Engineer: The target is the arthropod small ribosomal subunit protein RACK1: MSTETLQLRGTLNGHNGWVTQIATNPKFPDTILSCSRDNTLIIWKLTRDDTNYGVPQKRLKGHSHFISDIVLSSDGNYALSGSWDKTLRLWDLAAGKTTRRFEDHTKDVLSVAFSVDNRQIVSSSRDKTIKLWNTLAHCKFTIVVSCTWQFLVR

The starting minibinder is: SSSSIKEEAAREMLKVAKEAIFKQLEQMMEIFKKEIRKNISGRSGGLSDEEKEELMRDMMVLYALAKKMAIKQAQTEMEELELELQQMQ

Predicted complex (target, then binder):
């Protein structure tokens, strides 16, 4: 029997809708961030015991529709989320608050990413655009994707 | 058997669907390249050398992250198709 077989270690219960993405940071191996179609993100602390594998630390509210994607900054202090409410949000994880709201997309935001240096952000949307932003929520560039990007998202 | 024939037909349909996903990824990569070139040419007139270098850096970041996003989404859809095939068996 291979020791590389995946084994269920526990279940983290807290979202009231589909979990759409999970983000982790190797610098904080006991912390997981999840986002959901219940319009929230949850920060989890893994306890790894047999009865409770992890506990919810904070629930991050602010988006008014499904959250489609989430990523962590490389320093683990911030998260970036994209939502069907047409916005991205940058979250200060220690404070549990939105620090920036990115508003320019005209339809659902489907995917988000930080640049390697965390100074720039790229987002994709059902509005058939991909946008480059700085971390102060200024949209620097928009490219139009004429074929439907959403075939790849679902 | 009719069950075996249905399974073969389902595998062929999923193969065609996977090929369509790959073709769409290739088309999207060409669109990214075209739009990047268009933005460079449309914005570079009247820029200093320093401004042109910053434009190129920004466009390279945009392309790299857009490519990463497109590849990840194509991989996700391929995995979903593979799971559908397993459920048919």
């Amino acid at each position: 029997m291979s020791t590389e077989t995946l084994q269920l270690r526990g279940t983290l219960n807290g979202h009231n809708g589909w979990v759409t993405q999970i983000a982790t940071n190797p610098k904080f191996p006991d912390t997981i961030l999840s986002c959901s179609r219940d319009n929230t993100l949850i920060i989890w602390k893994l306890t790894r015991d047999d009865t409770n594998y992890g506990v919810p630390q904070k629930r991050l509210k602010g988006h008014s529709h499904f959250i489609s994607d989430i990523v962590l900054s490389s320093d683990g202090n911030y998260a970036l989320s994209g939502s069907w409410d047409k916005t991205l949000r940058l979250w200060d994880l220690a404070a549990g608050k939105t620090t920036r709201r990115f508003e320019d997309h005209t339809k659902d935001v489907l995917s988000v990413a930080f640049s390697v240096d965390n100074r720039q952000i790229v987002s994709s949307s059902r509005d058939k655009t991909i946008k480059l932003w700085n971390t102060l929520a200024h949209c620097k560039f928009t490219i139009v994707v004429s074929c439907t990007w959403q075939f790849l998202v679902r | 058997s009719s069950s075996s024939i249905k399974e073969e037909a389902a595998r062929e349909m999923l193969k065609v669907a996977k090929e369509a996903i790959f073709k769409q990824l290739e088309q999207m990569m060409e669109i990214f390249k075209k739009e990047i070139r268009k933005n460079i040419s449309g914005r570079s007139g009247g820029l200093s050398d320093e401004e042109k270098e910053e434009l190129m850096r920004d466009m390279m970041v945009l392309y790299a992250l857009a490519k990463k996003m497109a590849i990840k989404q194509a991989q996700t859809e391929m995995e979903e198709l593979e799971l559908e095939l397993q459920q048919m068996q």

Analyst: Every structure and binding effect here is predicted, and none is measured.

Engineer: The first mutant is F32Y/L62Q. Binder F32, on helix 1, rests against target I130 and V145, and L62, on helix 2, against target V122 and L132. Does it outperform the starting design?

Analyst: No, it is predicted to underperform, so the start remains the parent. No reliable bound arrangement emerges. Both edits bring polar groups to a greasy surface, which probably costs binding, though their effects can't be separated.

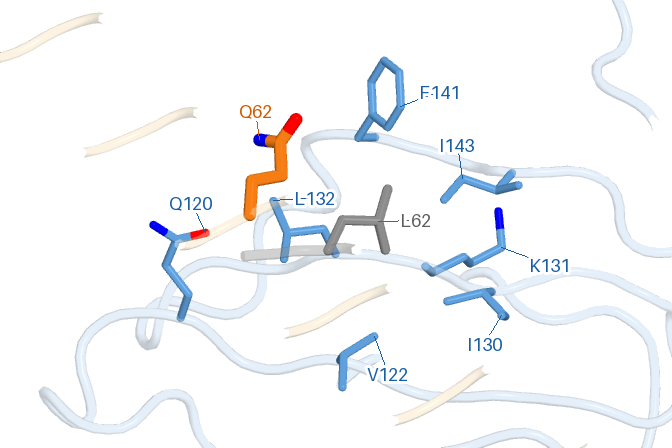
L62Q near target V122, L132 and I143, with the old side chain gray, the new one orange and target residues blue. The close-ups each come from a single predicted structure, whose polar contacts are dashed; some don't hold up in repeat predictions, and the text doesn't count them.

Engineer: In I21L/V61T, I21 on helix 1 has no steady partner, and V61 on helix 2 meets target Q120. Is binding better or worse?

Analyst: Better, as modelled, and this becomes the parent. L21 reaches target F151, T61 stays against Q120, and helix 1 gains contacts with target I143 and W149. Leucine's shape may suit the aromatic ring, and threonine the polar glutamine, but neither edit is tested alone.

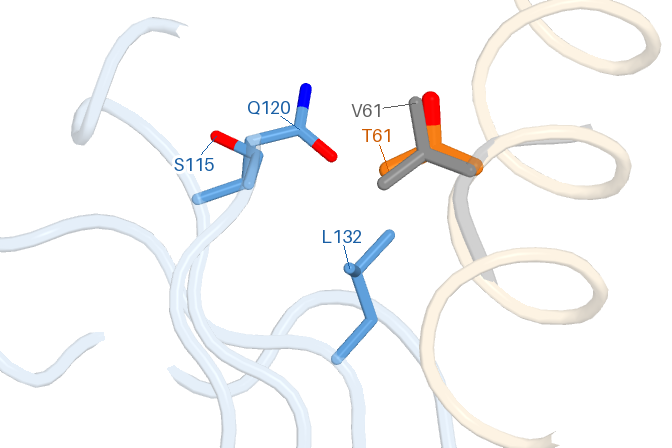
V61T beside target S115, Q120 and L132.

Engineer: I'm worried L55F/M69T might wreck binding. On helix 2, L55 touches target F141, and M69 spans target S111 to A113, V122 and S123. Should I be?

Analyst: Yes, binding is predicted to worsen sharply, with no dependable placement. Phenylalanine may crowd its site, or threonine may be too short in this parent's arrangement.

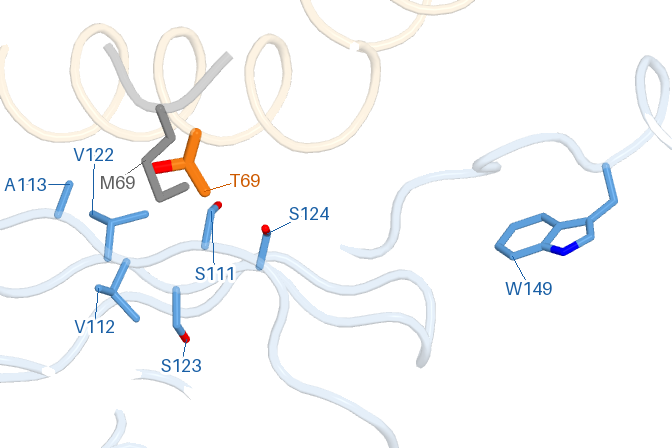
M69T among target S111, V112, V122 and S124.

Engineer: With M28A/E77K, does the binder become less sticky? M28 on helix 1 lies against target W149 and F151, while E77 on helix 2 grazes target F151 and V153.

Analyst: No, it is predicted to be about equally sticky, so the parent stays. A28 still touches W149, and K77 hydrogen-bonds to the F151 backbone. That bond may offset lost packing.

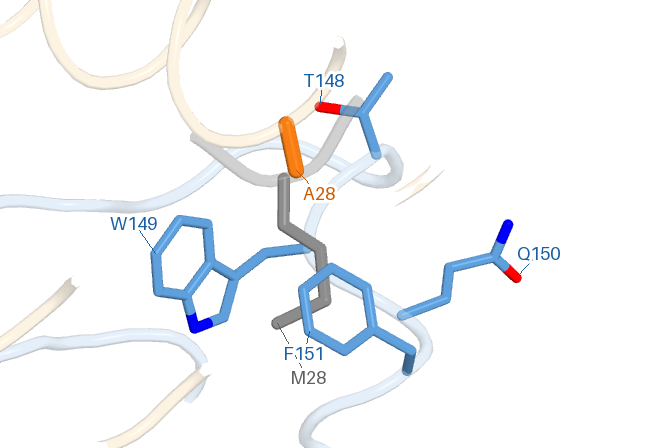
M28A beside target W149 and F151.

Engineer: E35, on helix 1, only brushes target I143 and V144. Does E35K leave affinity intact?

Analyst: No, predicted affinity drops steeply, and the binder has no convincing docked position. The glutamate's faint contacts don't explain this.

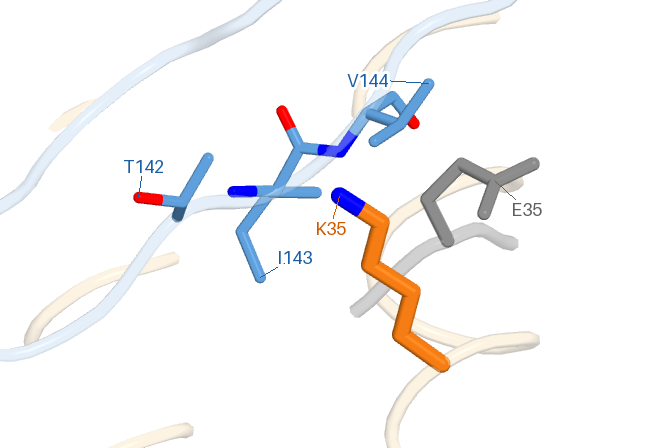
E35K laid onto the parent's pose, near target T142, I143 and V144.

Engineer: In L62T/E77I, L62 sits against target V122 and I143, and E77 skims target F151 and V153. Does this mutant outperform the parent?

Analyst: No, it is predicted to underperform badly, without a trustworthy pose. Position 62 probably needs leucine's nonpolar bulk, although E77I could contribute.

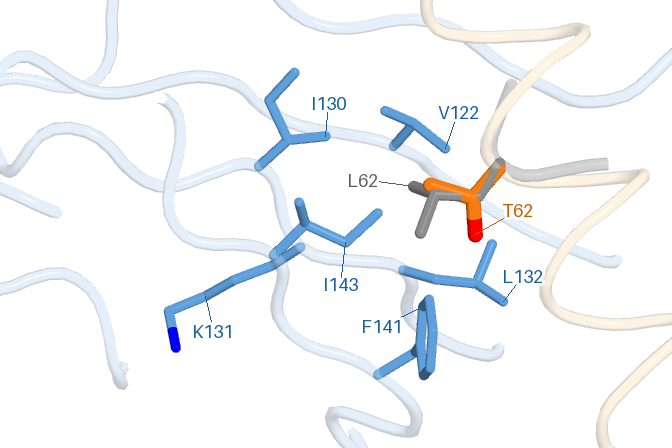
L62T among target V122, L132 and I143.

Engineer: A66Y/Q73F changes helix 2, where A66 lightly touches target V122, I130 and W149, and Q73 meets target F151. Tell me whether binding is better or worse.

Analyst: Much worse, by prediction. Y66 presses on I130 and W149, and F73 meets target L152, while binder M29 and F32 lose W149 and T61 loses target Q120. The larger rings may displace their neighbours.

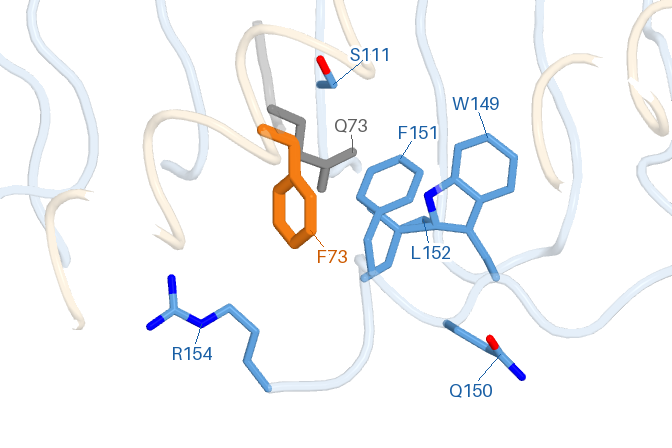
Q73F near target W149, F151 and L152.

Engineer: Should I worry about L21M/M69F? L21 touches target F151, and M69 covers the target strands around S111 and V122.

Analyst: Yes, binding is expected to worsen. M21 keeps F151 and F69 adds target S124, but helix 1 trades contacts, with M29 and F32 losing target W149. A rigid ring at 69 may alter how the helices sit.

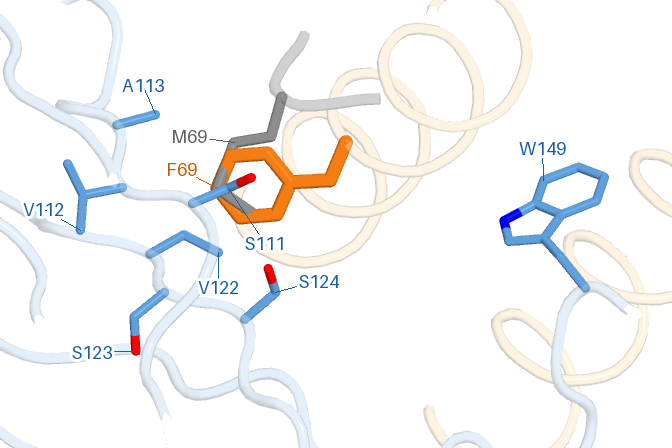
M69F against target S111, V122 and S124.

Engineer: Does A17V/L21M make the binder less sticky? A17 on helix 1 has no lasting contact, and L21 leans on target F151.

Analyst: No, computed stickiness is about equal, and the parent stays. V17 finds no steady partner, while M21 touches target F151 and V153. Methionine seems tolerated, which points to M69F as the previous mutant's problem.

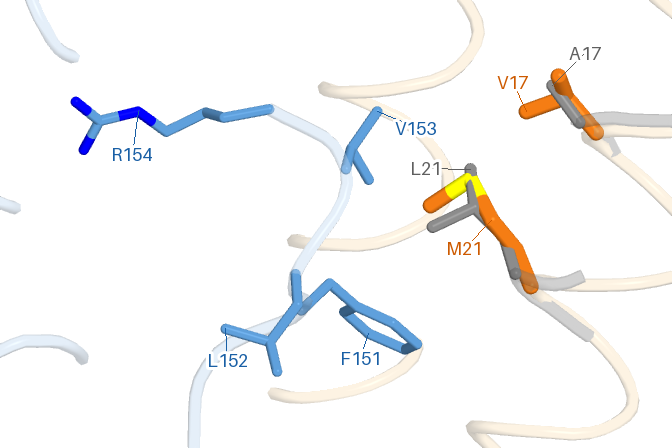
A17V and L21M near target F151 and V153.

Engineer: In I31E/E77K, I31 on helix 1 just reaches target S146, and E77 grazes target F151 and V153. Is affinity intact?

Analyst: Predicted affinity actually increases, making this the parent. E31 hydrogen-bonds to S146, and K77 lies along F151 and V153. Binder Q24, K68 and K72 also gain hydrogen bonds to the target backbone. Glutamate plausibly suits serine's hydroxyl better than isoleucine does, but the credit belongs to the pair.

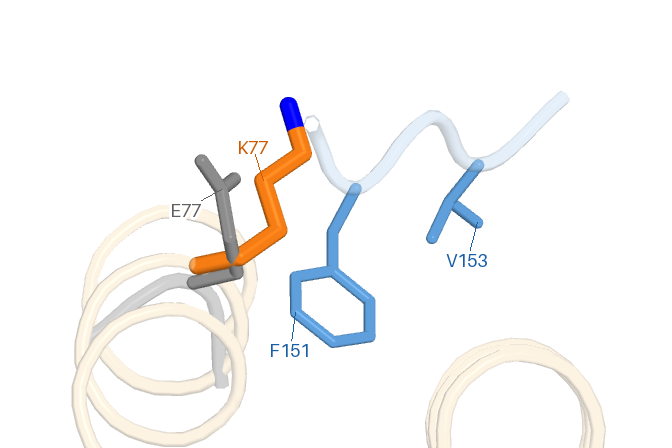
E77K beside target F151 and V153.

Engineer: Does E35K/A66G outperform this parent? E35 still brushes target I143 and V144, and A66 now rests on target W149.

Analyst: Yes, it is predicted to outperform, and both edits carry forward. K35 lies against I143, G66 hardly touches the target, and binder E31 adds a bond to the target S146 backbone. Since E35K alone hurt earlier, its effect seems to depend on context, perhaps the room left by glycine or the opposite charge of nearby E31.

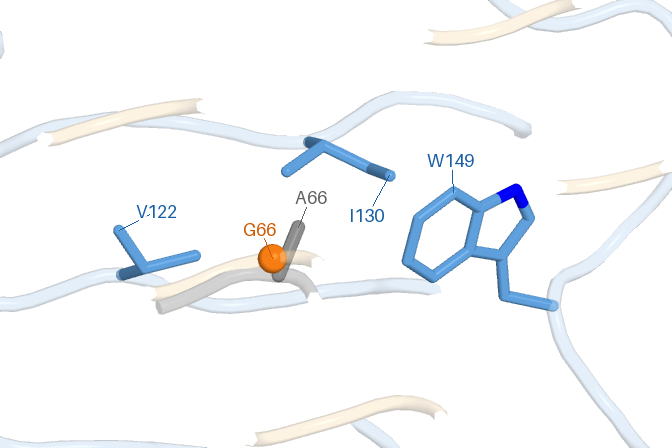
A66G near target V122, I130 and W149.

Engineer: In L62Q/M69Q, L62 contacts target V122, L132 and I143, and M69 a patch including target V112, V122, I130 and W149. Better or worse?

Analyst: Far worse in the prediction, with no credible complex. Burying amides against these largely nonpolar residues is probably costly.

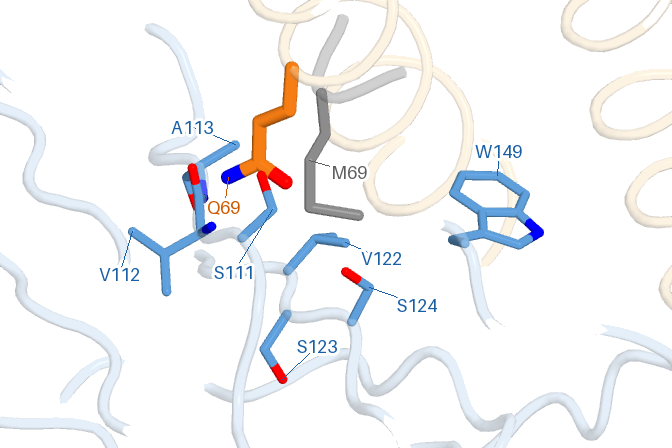
M69Q laid onto the parent's pose, near target V112, V122 and W149.

Engineer: Might E31Q/K77I wreck binding? E31 touches target V145 and bonds to the side chain and backbone of target S146, while K77 meets target F151.

Analyst: Yes, predicted binding falls greatly. I77 touches target F151 and V153, but Q31 holds no steady contact, and binder Q24 loses its bond to target Q150. Neutral glutamine may be the poorer hydrogen-bond acceptor here, though K77I may share the blame.

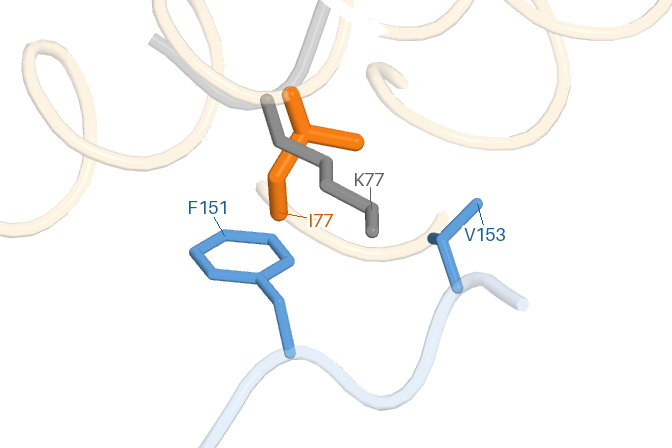
K77I beside target F151 and V153.

Engineer: A70, on helix 2, touches target W149. Does A70L make the binder less sticky?

Analyst: No, it is modelled as stickier and becomes the parent. L70 reaches target I130 and the binder shifts. Its Q24 and L25 move from target F151 to W149, and its M28 gains target V145. The larger aliphatic side chain seems to favor a snugger seating.

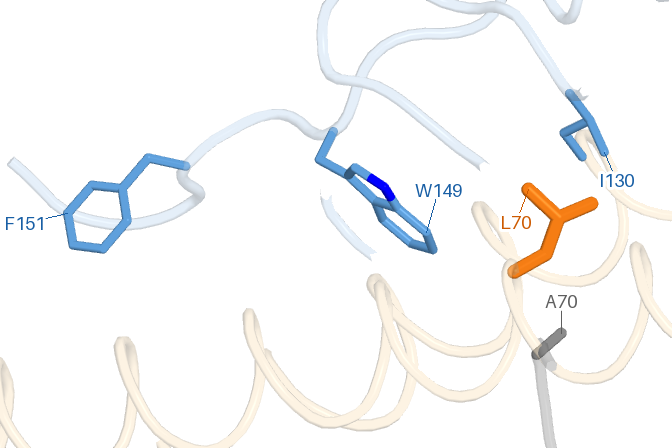
A70L among target I130, W149 and F151.

Engineer: M69 now covers target S111 to A113 and V122 to S124. Does M69T alone leave affinity intact?

Analyst: Computed affinity actually rises, and the edit is kept. T69 touches S111 and V112 and hydrogen-bonds to S124, so a well-placed hydroxyl apparently outweighs broader packing. The earlier loss with L55F/M69T may reflect L55F or the older pose.

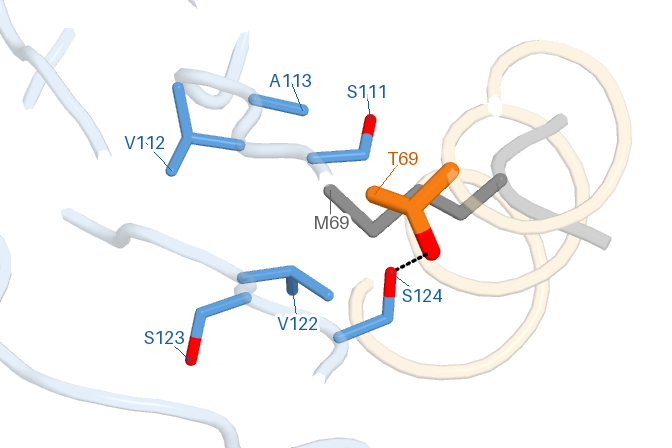
M69T beside target S111, V112 and S124.

Engineer: K72H/L81G alters helix 2. K72 touches target S111, forms a salt bridge with target D69 and bonds to the target V112 backbone, while L81 meets target V153. Does it outperform the parent?

Analyst: No, they are predicted to perform alike, so the parent stays. H72 hydrogen-bonds to target Q21 and S111, perhaps replacing the lost bonds. G81 only skims target F151, which binder A17 and L21 now contact.

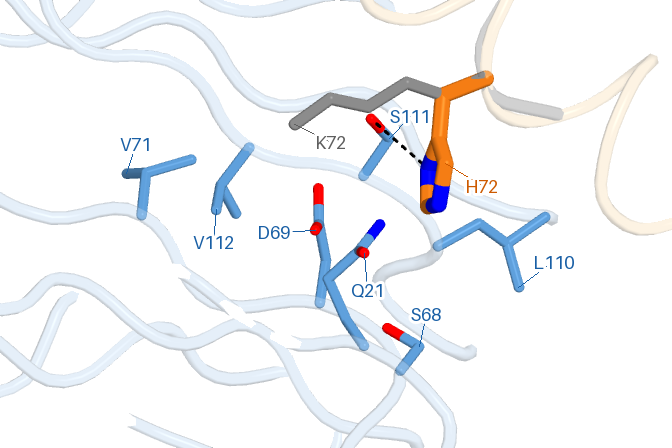
K72H near target Q21, D69 and S111.

Engineer: A74, on helix 2, rests on target W149. Is binding better or worse with A74F?

Analyst: Neither, as predicted binding is about equal, and the edit isn't kept. F74 still touches only W149, so the ring seems to add little.

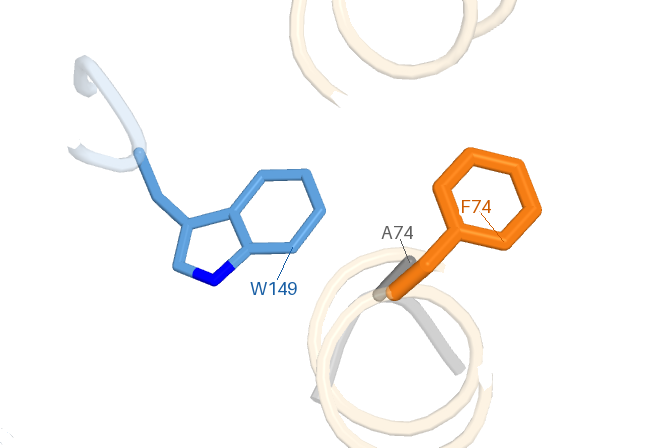
A74F beside target W149.

Engineer: Which design is best overall?

Analyst: The one carrying I21L/I31E/E35K/V61T/A66G/M69T/A70L/E77K. It is predicted to bind far better than the start, with a confidently modelled interface: SSSSIKEEAAREMLKVAKEALFKQLEQMMEEFKKKIRKNISGRSGGLSDEEKEELMRDMMTLYALGKKTLIKQAQTKMEELELELQQMQ

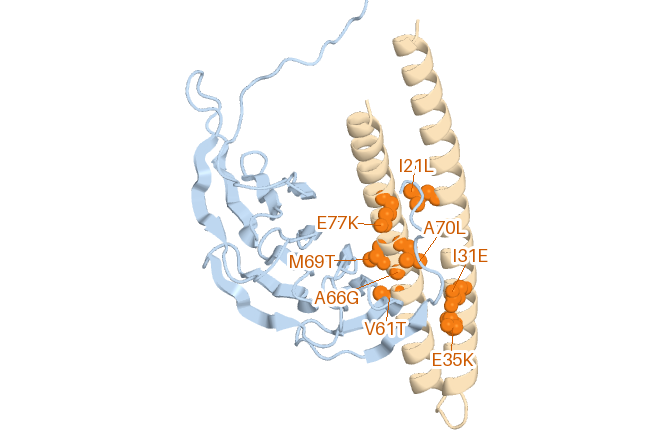
The final complex, with the target pale blue, the binder pale orange and side chains that differ from the start as orange spheres.

Engineer: What does this target want from a binder?

Analyst: The predictions favor a nonpolar core, with binder F32, L62, L65 and L70 covering target V122, I130, L132, I143 and V145. Binder L55 and M59 meet target F141, while L21, L25 and M28 gather around target W149.

Around that core, they favor well-placed polar groups: glutamate at 31 for target S146, threonine at 61 for target Q120 and, with L70 present, threonine at 69 for target S124. Binder D58, K72 and E80 pair with target K140, D69 and R37, although the K72 bridge appears replaceable.

They disfavor polar residues at 62, glutamine at 31, phenylalanine or glutamine at 69, and rings at 66 and 73 together, though all of this comes from paired edits. E35K and M69T each appear in both losing and winning mutants, so a rejected edit can merit another try once its surroundings change.